Client: My target is a 7-alpha-hydroxysteroid dehydrogenase family protein from the hookworm Ancylostoma caninum. The site is mostly helical, with a short strand and neighbouring loops, and the binder is a nanobody.

Target: MDWNPLFLQNSLTHVSKLSIPFQVNNAGGAFRSENGSLKMDAGMDVLEKTLQLNLYSVVEMIQLARPHLVKSKGEIINISSIAGQPVAFARTAFYAMSKAALDQFTRAAAIDLIAEGVRVNSVSPGAVVTRFGQNMGFTDELAEKMYQFYSTNRAALPAGKVGEPSDIANVIAFLADRSQSSYIVGQTIIADGGTTLVLASNATDFLGLTSKQ

Starting nanobody: DVQLVESGGGLVQPGGSLRLSCAASGRIDDEYVTGWFRQAPGKAREFVVAIFGRHITSDAVSLEGRFTISRDNAKNTVYLQINSLRPEDTAVYYCASVHILRGGFFGFEGSYEYWGQGTLVTVSS

Structure prediction before any mutation:
Amino acid sequence: MDWNPLFLQNSLTHVSKLSIPFQVNNAGGAFRSENGSLKMDAGMDVLEKTLQLNLYSVVEMIQLARPHLVKSKGEIINISSIAGQPVAFARTAFYAMSKAALDQFTRAAAIDLIAEGVRVNSVSPGAVVTRFGQNMGFTDELAEKMYQFYSTNRAALPAGKVGEPSDIANVIAFLADRSQSSYIVGQTIIADGGTTLVLASNATDFLGLTSKQ
Amino acid sequence: DVQLVESGGGLVQPGGSLRLSCAASGRIDDEYVTGWFRQAPGKAREFVVAIFGRHITSDAVSLEGRFTISRDNAKNTVYLQINSLRPEDTAVYYCASVHILRGGFFGFEGSYEYWGQGTLVTVSS
């Protein structure tokens, strides 16, 4: 149960006091087709809605904020996902497409805006205790089983625990604090407990082919 | 300074529809995020949907496409259309707004600077 929207909000409030950064939309949606699919066989309307939510809204917000951020020498932190990394997310392909596109936009915007004193960076979370699973239709029981799986399967999540919202908020606060991170421009910080570093063939116990117990 | 006033709540039957209004005295244009939150009895306030320009962010799975937000700039008003109402939609609905430079707008109630007083929606069983 994630009862700490206030903790994440407090971190964002701290960042706002240091500069005029804003957290770009990270609600991230997977829209179901008529057949309930989240895979690439979902209709093009699903792709379009996914791009609108995860990409187009972010681009327009930055365009509107630009004159203000240039005046204040502000910070932009985009919330992406490890799905945007060069790893496969077959079950949420349109979501992954939208986050990969956002990551490339982050790099382009960063080079464009640094000339005017504005920094752009992003955070790419892995598994975090949030309502994201429930927003994708997970029951509370399934979400709990997913958290238990990650806490006991280091081949899937090397850190051995699902991240907390504060793990992401702390990265956002660091990126927004120009006194500590001014030389970081156009970077995506992966915060995933090591998830994207695992190559399954290297993590597999081939001598056992099943866990020993 | 922005003041927000919700209206349109009331008692409805399951399966019915309501349109809530959030009228603003002050600016809530394209540089503002405007959102709807709700608080069921005994529950924490939760995010429903937000609008920023033509872009809409929502808790899509828990809403199942039954909630639609829109803005009428001429009337300085944001609407929440709620369809196929269910007893679990019973709550006080709040409108909130914030300038894009003050913080995030996607689901974090503490990011919003201006709040209405709420309008009660009751779905009878």

Consultant: Every structure and every effect on binding here comes from computation rather than measurement. Numbering runs sequentially along each chain, without an antibody scheme. Initially, the nanobody's CDR2 sits around target E60, while CDR3 covers hydrophobic residues including target L12, M61 and L64. Each mutant is compared with the baseline, the best design so far.

Client: The first replacement is G103L, at a CDR3 glycine with no steady target contact. What happens?

Consultant: It is expected to hurt badly, and the nanobody can no longer be placed reliably. The loop may need glycine's flexibility, or lack room for a leucine.

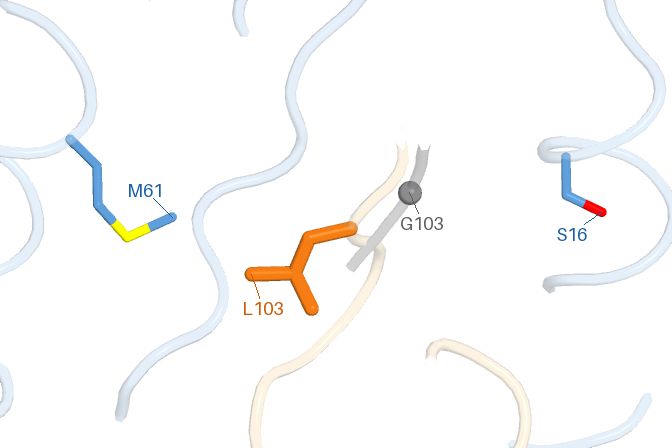
G103L near target S16 and M61, with the old residue gray, the new one orange and the target's residues blue. Here and below, any dashes link polar atoms that lie close in one sampled model; a bond that most other predictions lack is treated as absent in the text.

Client: What about R54K/R102G? In CDR2, R54 forms a salt bridge with target E60, while R102 in CDR3 has no regular partner.

Consultant: The pair is expected to reduce affinity sharply, leaving no credible binding pose. Lysine keeps the charge but lacks arginine's broad hydrogen-bonding group, and glycine could loosen CDR3. Either might be responsible.

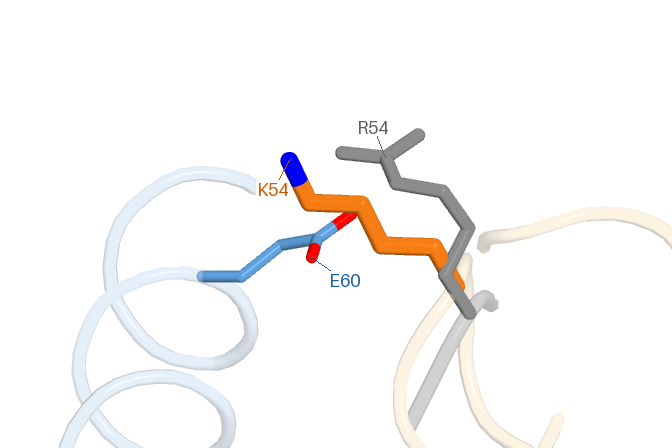
R54K beside target E60.

Client: And H55Y/F108S? H55 in CDR2 hydrogen-bonds to target Q52 and E60 and lies against Y56 and S57. F108 in CDR3 touches target L8 and L12.

Consultant: This mutant is expected to help greatly and becomes the baseline. Y55 keeps the bond to target E60 and rests along Q52, Y56 and S57. S108 hydrogen-bonds to the backbone of target P5 and contacts Q9. The larger ring may cover its helix better, and serine may suit the polar groups by the other helix, but their contributions cannot be separated.

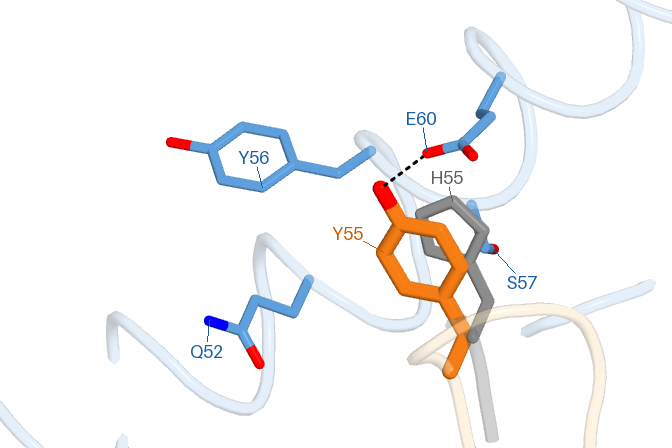
H55Y among target Q52, Y56, S57 and E60.

Client: Y55R/E109P replaces that tyrosine along with a CDR3 glutamate resting on target Q9. How does it fare?

Consultant: It is expected to hurt severely, and no dependable pose emerges. Arginine might seem a natural partner for target E60, but it probably cannot reproduce the ring's packing. Proline could also distort CDR3.

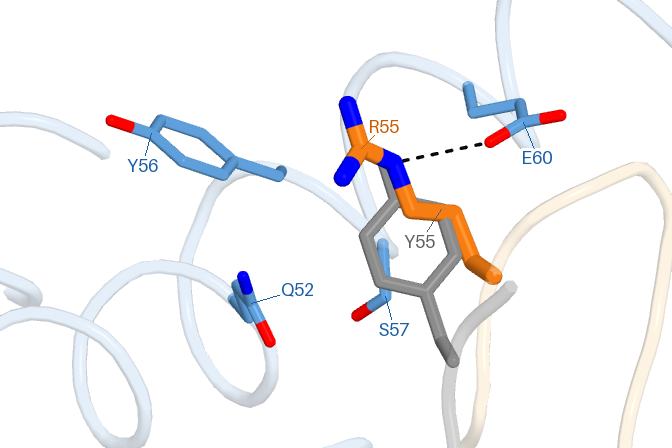
Y55R with target Q52, Y56, S57 and E60.

Client: F105 in CDR3 lies against target L12, V24 and N26. What does F105W do?

Consultant: Predicted affinity hardly changes, so the baseline stays. The tryptophan meets target N26 and A27 in a shifted pose. Binder E31 gains packing against target H68, while binder G110 loses its backbone hydrogen bond to Q9, so gains and losses may cancel.

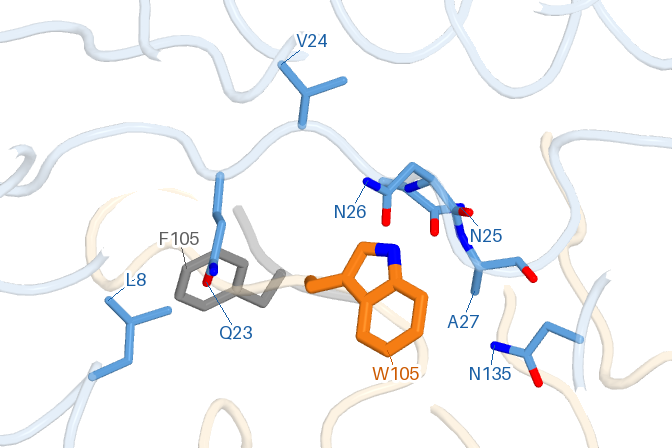
F105W near target L8, V24, N26 and A27.

Client: Next is Y55H/I100W. Y55 sits by target E60, and I100 in CDR3 contacts target M61, L64 and A65.

Consultant: Together they are expected to reduce affinity greatly. The nanobody adopts a different pose, where H55 has no lasting contact and W100 lies among target I79, P165, I168, A169 and I172, hydrogen-bonding to the P165 backbone. Tryptophan may be too bulky for the original patch, though losing the tyrosine could matter too. New contacts need not mean a better design.

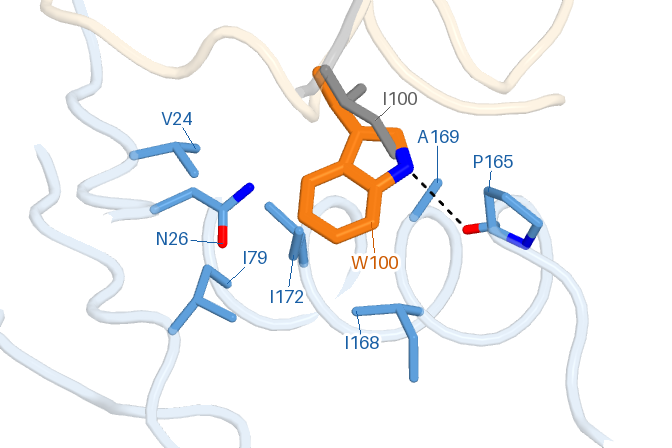
I100W with target I79, P165, I168, A169 and I172, the old binder overlaid on the new pose.

Client: What about E109S alone, at the glutamate touching target Q9?

Consultant: It is expected to make little difference and is not kept. Serine only grazes Q9, which suggests that the glutamate's contact contributes little.

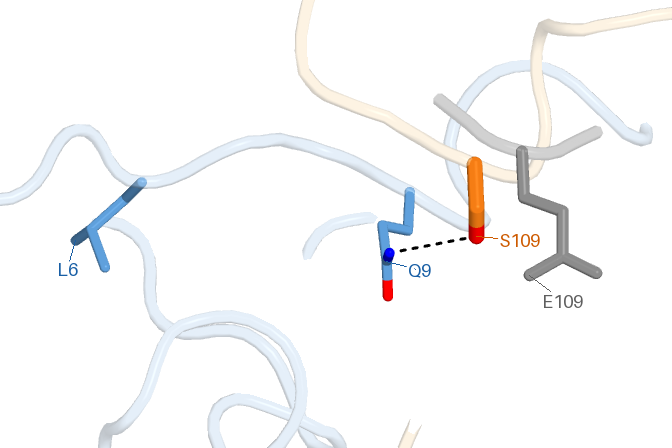
E109S near target L6 and Q9.

Client: G104M/G110S replaces two CDR3 glycines. G104 brushes target V24, N26 and M61, and the G110 backbone hydrogen-bonds to target Q9. What follows?

Consultant: This mutant is expected to hurt. M104 settles against target V24 and M61, and binder E31 gains packing with H68, but S110 loses the Q9 bond and only skims target T13. The added packing may not repay the lost bond or the reduced backbone freedom.

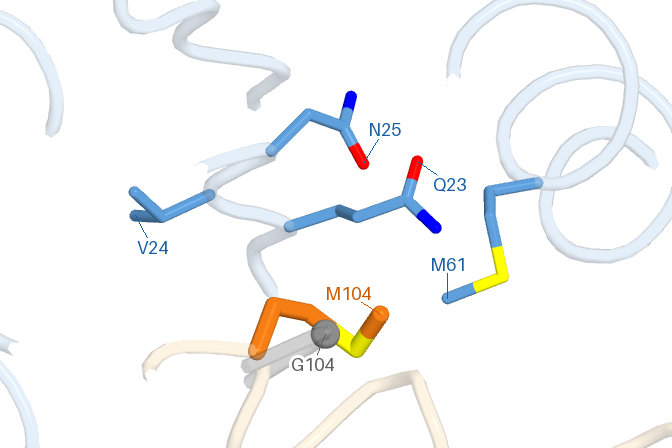
G104M beside target Q23, V24, N25 and M61.

Client: How about Y55R/S108F? The tyrosine bonds to target E60, and the serine to the backbone of target P5.

Consultant: It is expected to reduce affinity steeply, with no trustworthy placement of the nanobody. Both mutants carrying R55 behave this way, which suggests that arginine fits poorly, although each includes a second replacement.

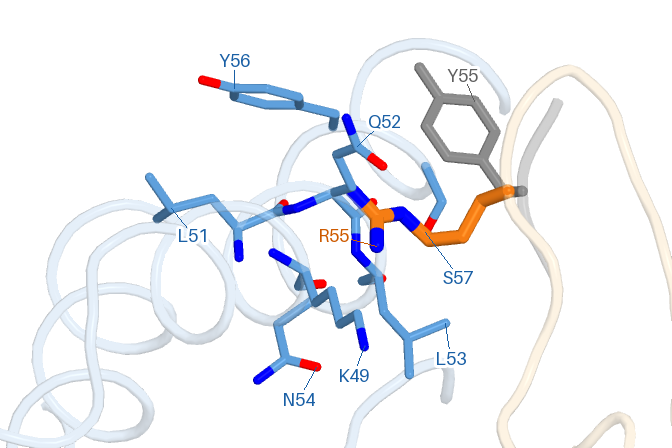
Y55R with target Q52, L53, Y56 and S57, the mutant overlaid on the earlier design's pose.

Client: I100V trims the side chain that meets target M61, L64 and A65. Does that matter?

Consultant: Affinity is expected to stay about level, and I100 remains. In a shifted pose, valine keeps only M61 of those partners but makes a backbone hydrogen bond to target Q23. Binder F52 and H99 gain contacts with target S57 and H68, respectively, perhaps compensating.

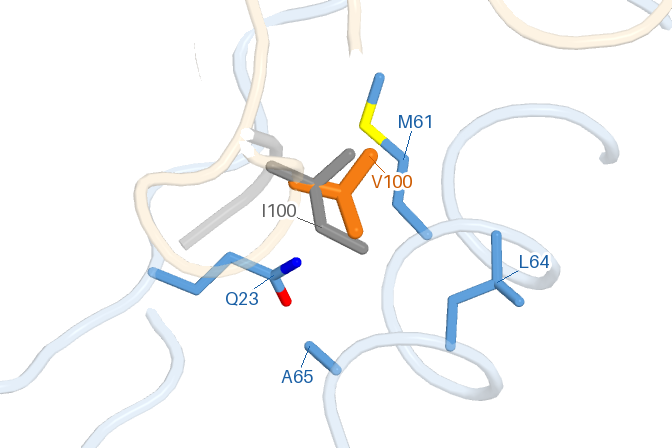
I100V among target Q23, M61, L64 and A65.

Client: Then G53L/F106I. G53 in CDR2 has no consistent contact, and F106 in CDR3 rests on target A27 and M61.

Consultant: The pair is expected to enhance affinity and becomes the baseline. The pose shifts, with binder L53 against target E60 and M61, and the I106 backbone hydrogen-bonded to target N26. Binder F52 trades target L64 for target A27 and L53. Leucine may take over the covering of M61 while the smaller residue lets CDR3 settle, but neither replacement is tested alone.

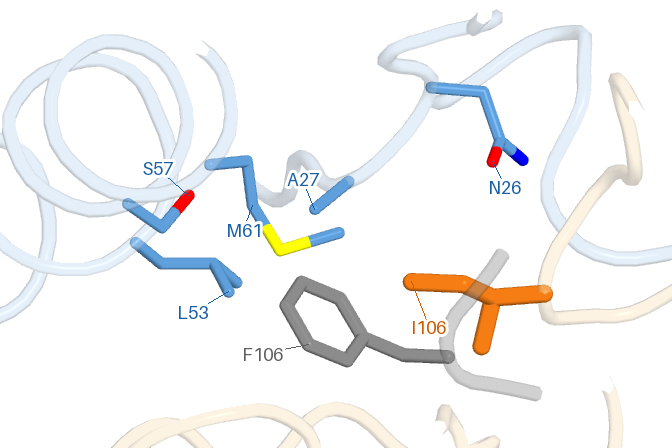
F106I near target N26, A27, L53, S57 and M61.

Client: S58 in CDR2 has no stable contact with the target. What does S58Y bring?

Consultant: It is expected to hurt. The tyrosine finds no partner either, and the pose moves. Binder L101 gains target I20 and A65, but binder E31 loses its bond to H68, F52 leaves target A27, and I100 leaves A65. The cost therefore seems indirect.

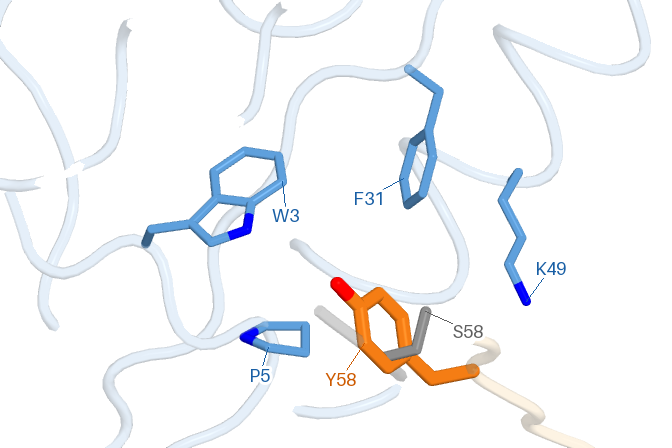
S58Y with target W3, P5, F31 and K49.

Client: In this baseline, F105 touches target L12, V24, N26, I79 and I172. What about F105V?

Consultant: Here valine is expected to reduce affinity. It contacts target W3 instead as the pose shifts. Despite new packing on target F22 and V24, binder R54 loses a hydrogen bond to Q52, and binder L101 loses its backbone pairing with F22. The ring may help hold this particular baseline in place.

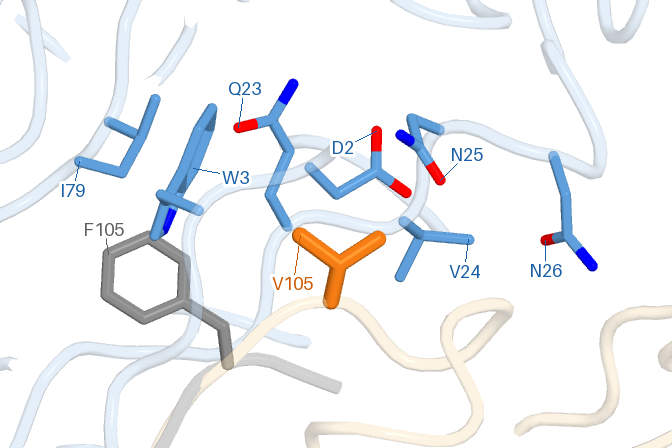
F105V with target W3, V24, N26 and I79.

Client: And T57Q? That CDR2 threonine only just reaches target G28 and L53.

Consultant: This replacement is expected to help, and it joins the baseline. Glutamine hydrogen-bonds to the backbone of target G28, probably because its longer side chain spans a gap that threonine cannot.

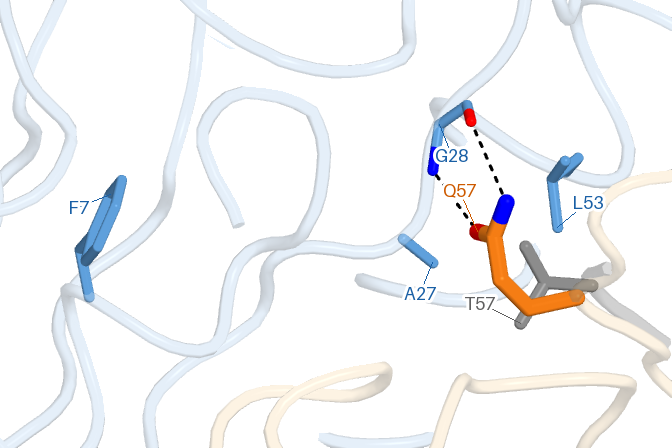
T57Q near target F7, A27, G28 and L53.

Client: What does F105V do with Q57 present? The ring now contacts target L8, L12, V24, N26 and I172.

Consultant: This time it is expected to leave affinity much the same, so F105 stays. Valine holds on to target L12, V24 and N26. The Q57 bond may steady the pose enough to make the ring dispensable, showing how a replacement's effect can depend on its background.

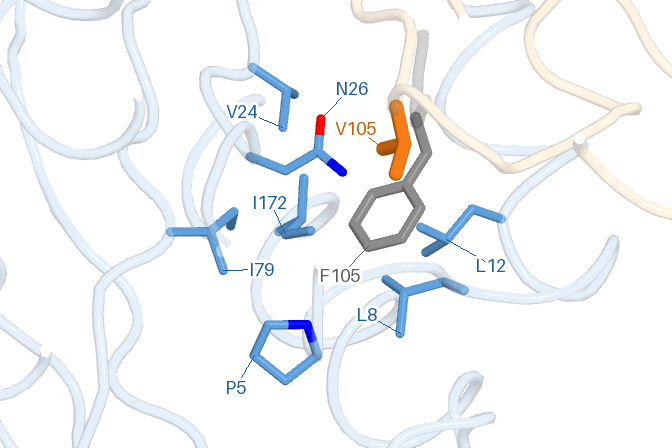
F105V among target L8, L12, V24, N26 and I172.

Client: What about G110Y? In this baseline, that glycine has no persistent target contact.

Consultant: It is expected neither to help nor to hurt, and is not kept. Tyrosine lies against target W3 and P5, and the contacts do not explain why that brings no gain.

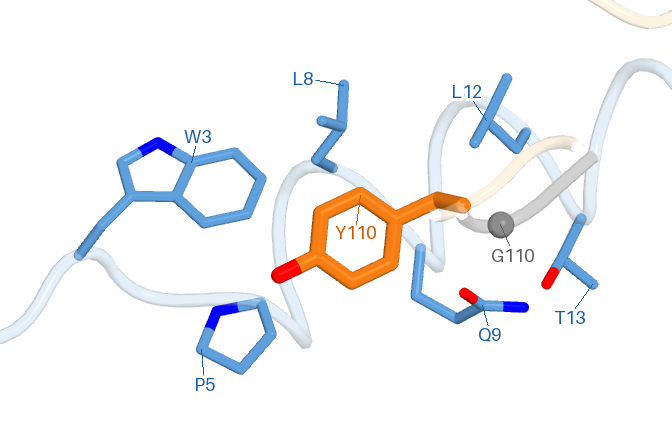
G110Y near target W3, P5, Q9 and L12.

Client: Which design comes out best overall?

Consultant: The one carrying G53L/H55Y/T57Q/F106I/F108S, which together are expected to enhance affinity greatly over the start. Its interface is predicted with confidence.

Final nanobody: DVQLVESGGGLVQPGGSLRLSCAASGRIDDEYVTGWFRQAPGKAREFVVAIFLRYIQSDAVSLEGRFTISRDNAKNTVYLQINSLRPEDTAVYYCASVHILRGGFIGSEGSYEYWGQGTLVTVSS

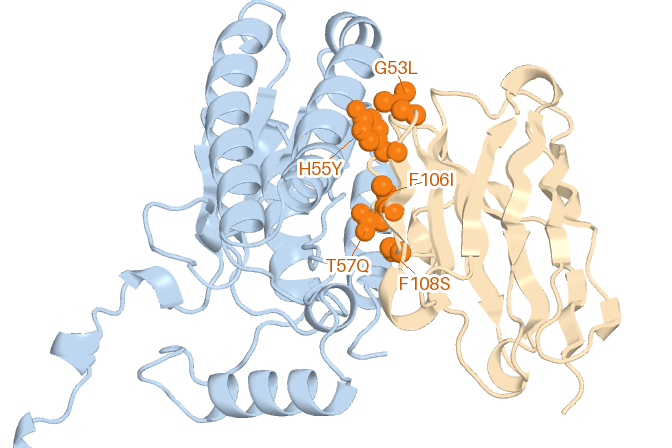
The whole final complex, with the target pale blue, the binder pale orange and side chains that differ from the start as orange spheres.

Client: So what does this target want from a binder?

Consultant: The predictions favor a CDR2 built around target E60, with arginine at binder position 54 for the salt bridge and tyrosine at 55 for packing and a hydrogen bond. Hydrophobic binder residues F52, L53 and I100 cover target M61 and its neighbours, while glutamine at 57 reaches the target G28 backbone. Binder E31 and L101 engage target H68.

In CDR3, they favor backbone hydrogen bonds, from L101 and G103 to target F22 and from I106 to target N26. Position 105 suits a hydrophobic side chain facing target L12 and V24, with phenylalanine more dependable than valine. Serine fits at 108, though its benefit is seen only alongside Y55.

They disfavor leucine at 103 and tyrosine at 58. Arginine at 55, tryptophan at 100, R54K/R102G and G104M/G110S also look best avoided, although that evidence comes from paired replacements. Extra contacts alone are a poor guide, so weigh each against the packing and hydrogen bonds it displaces.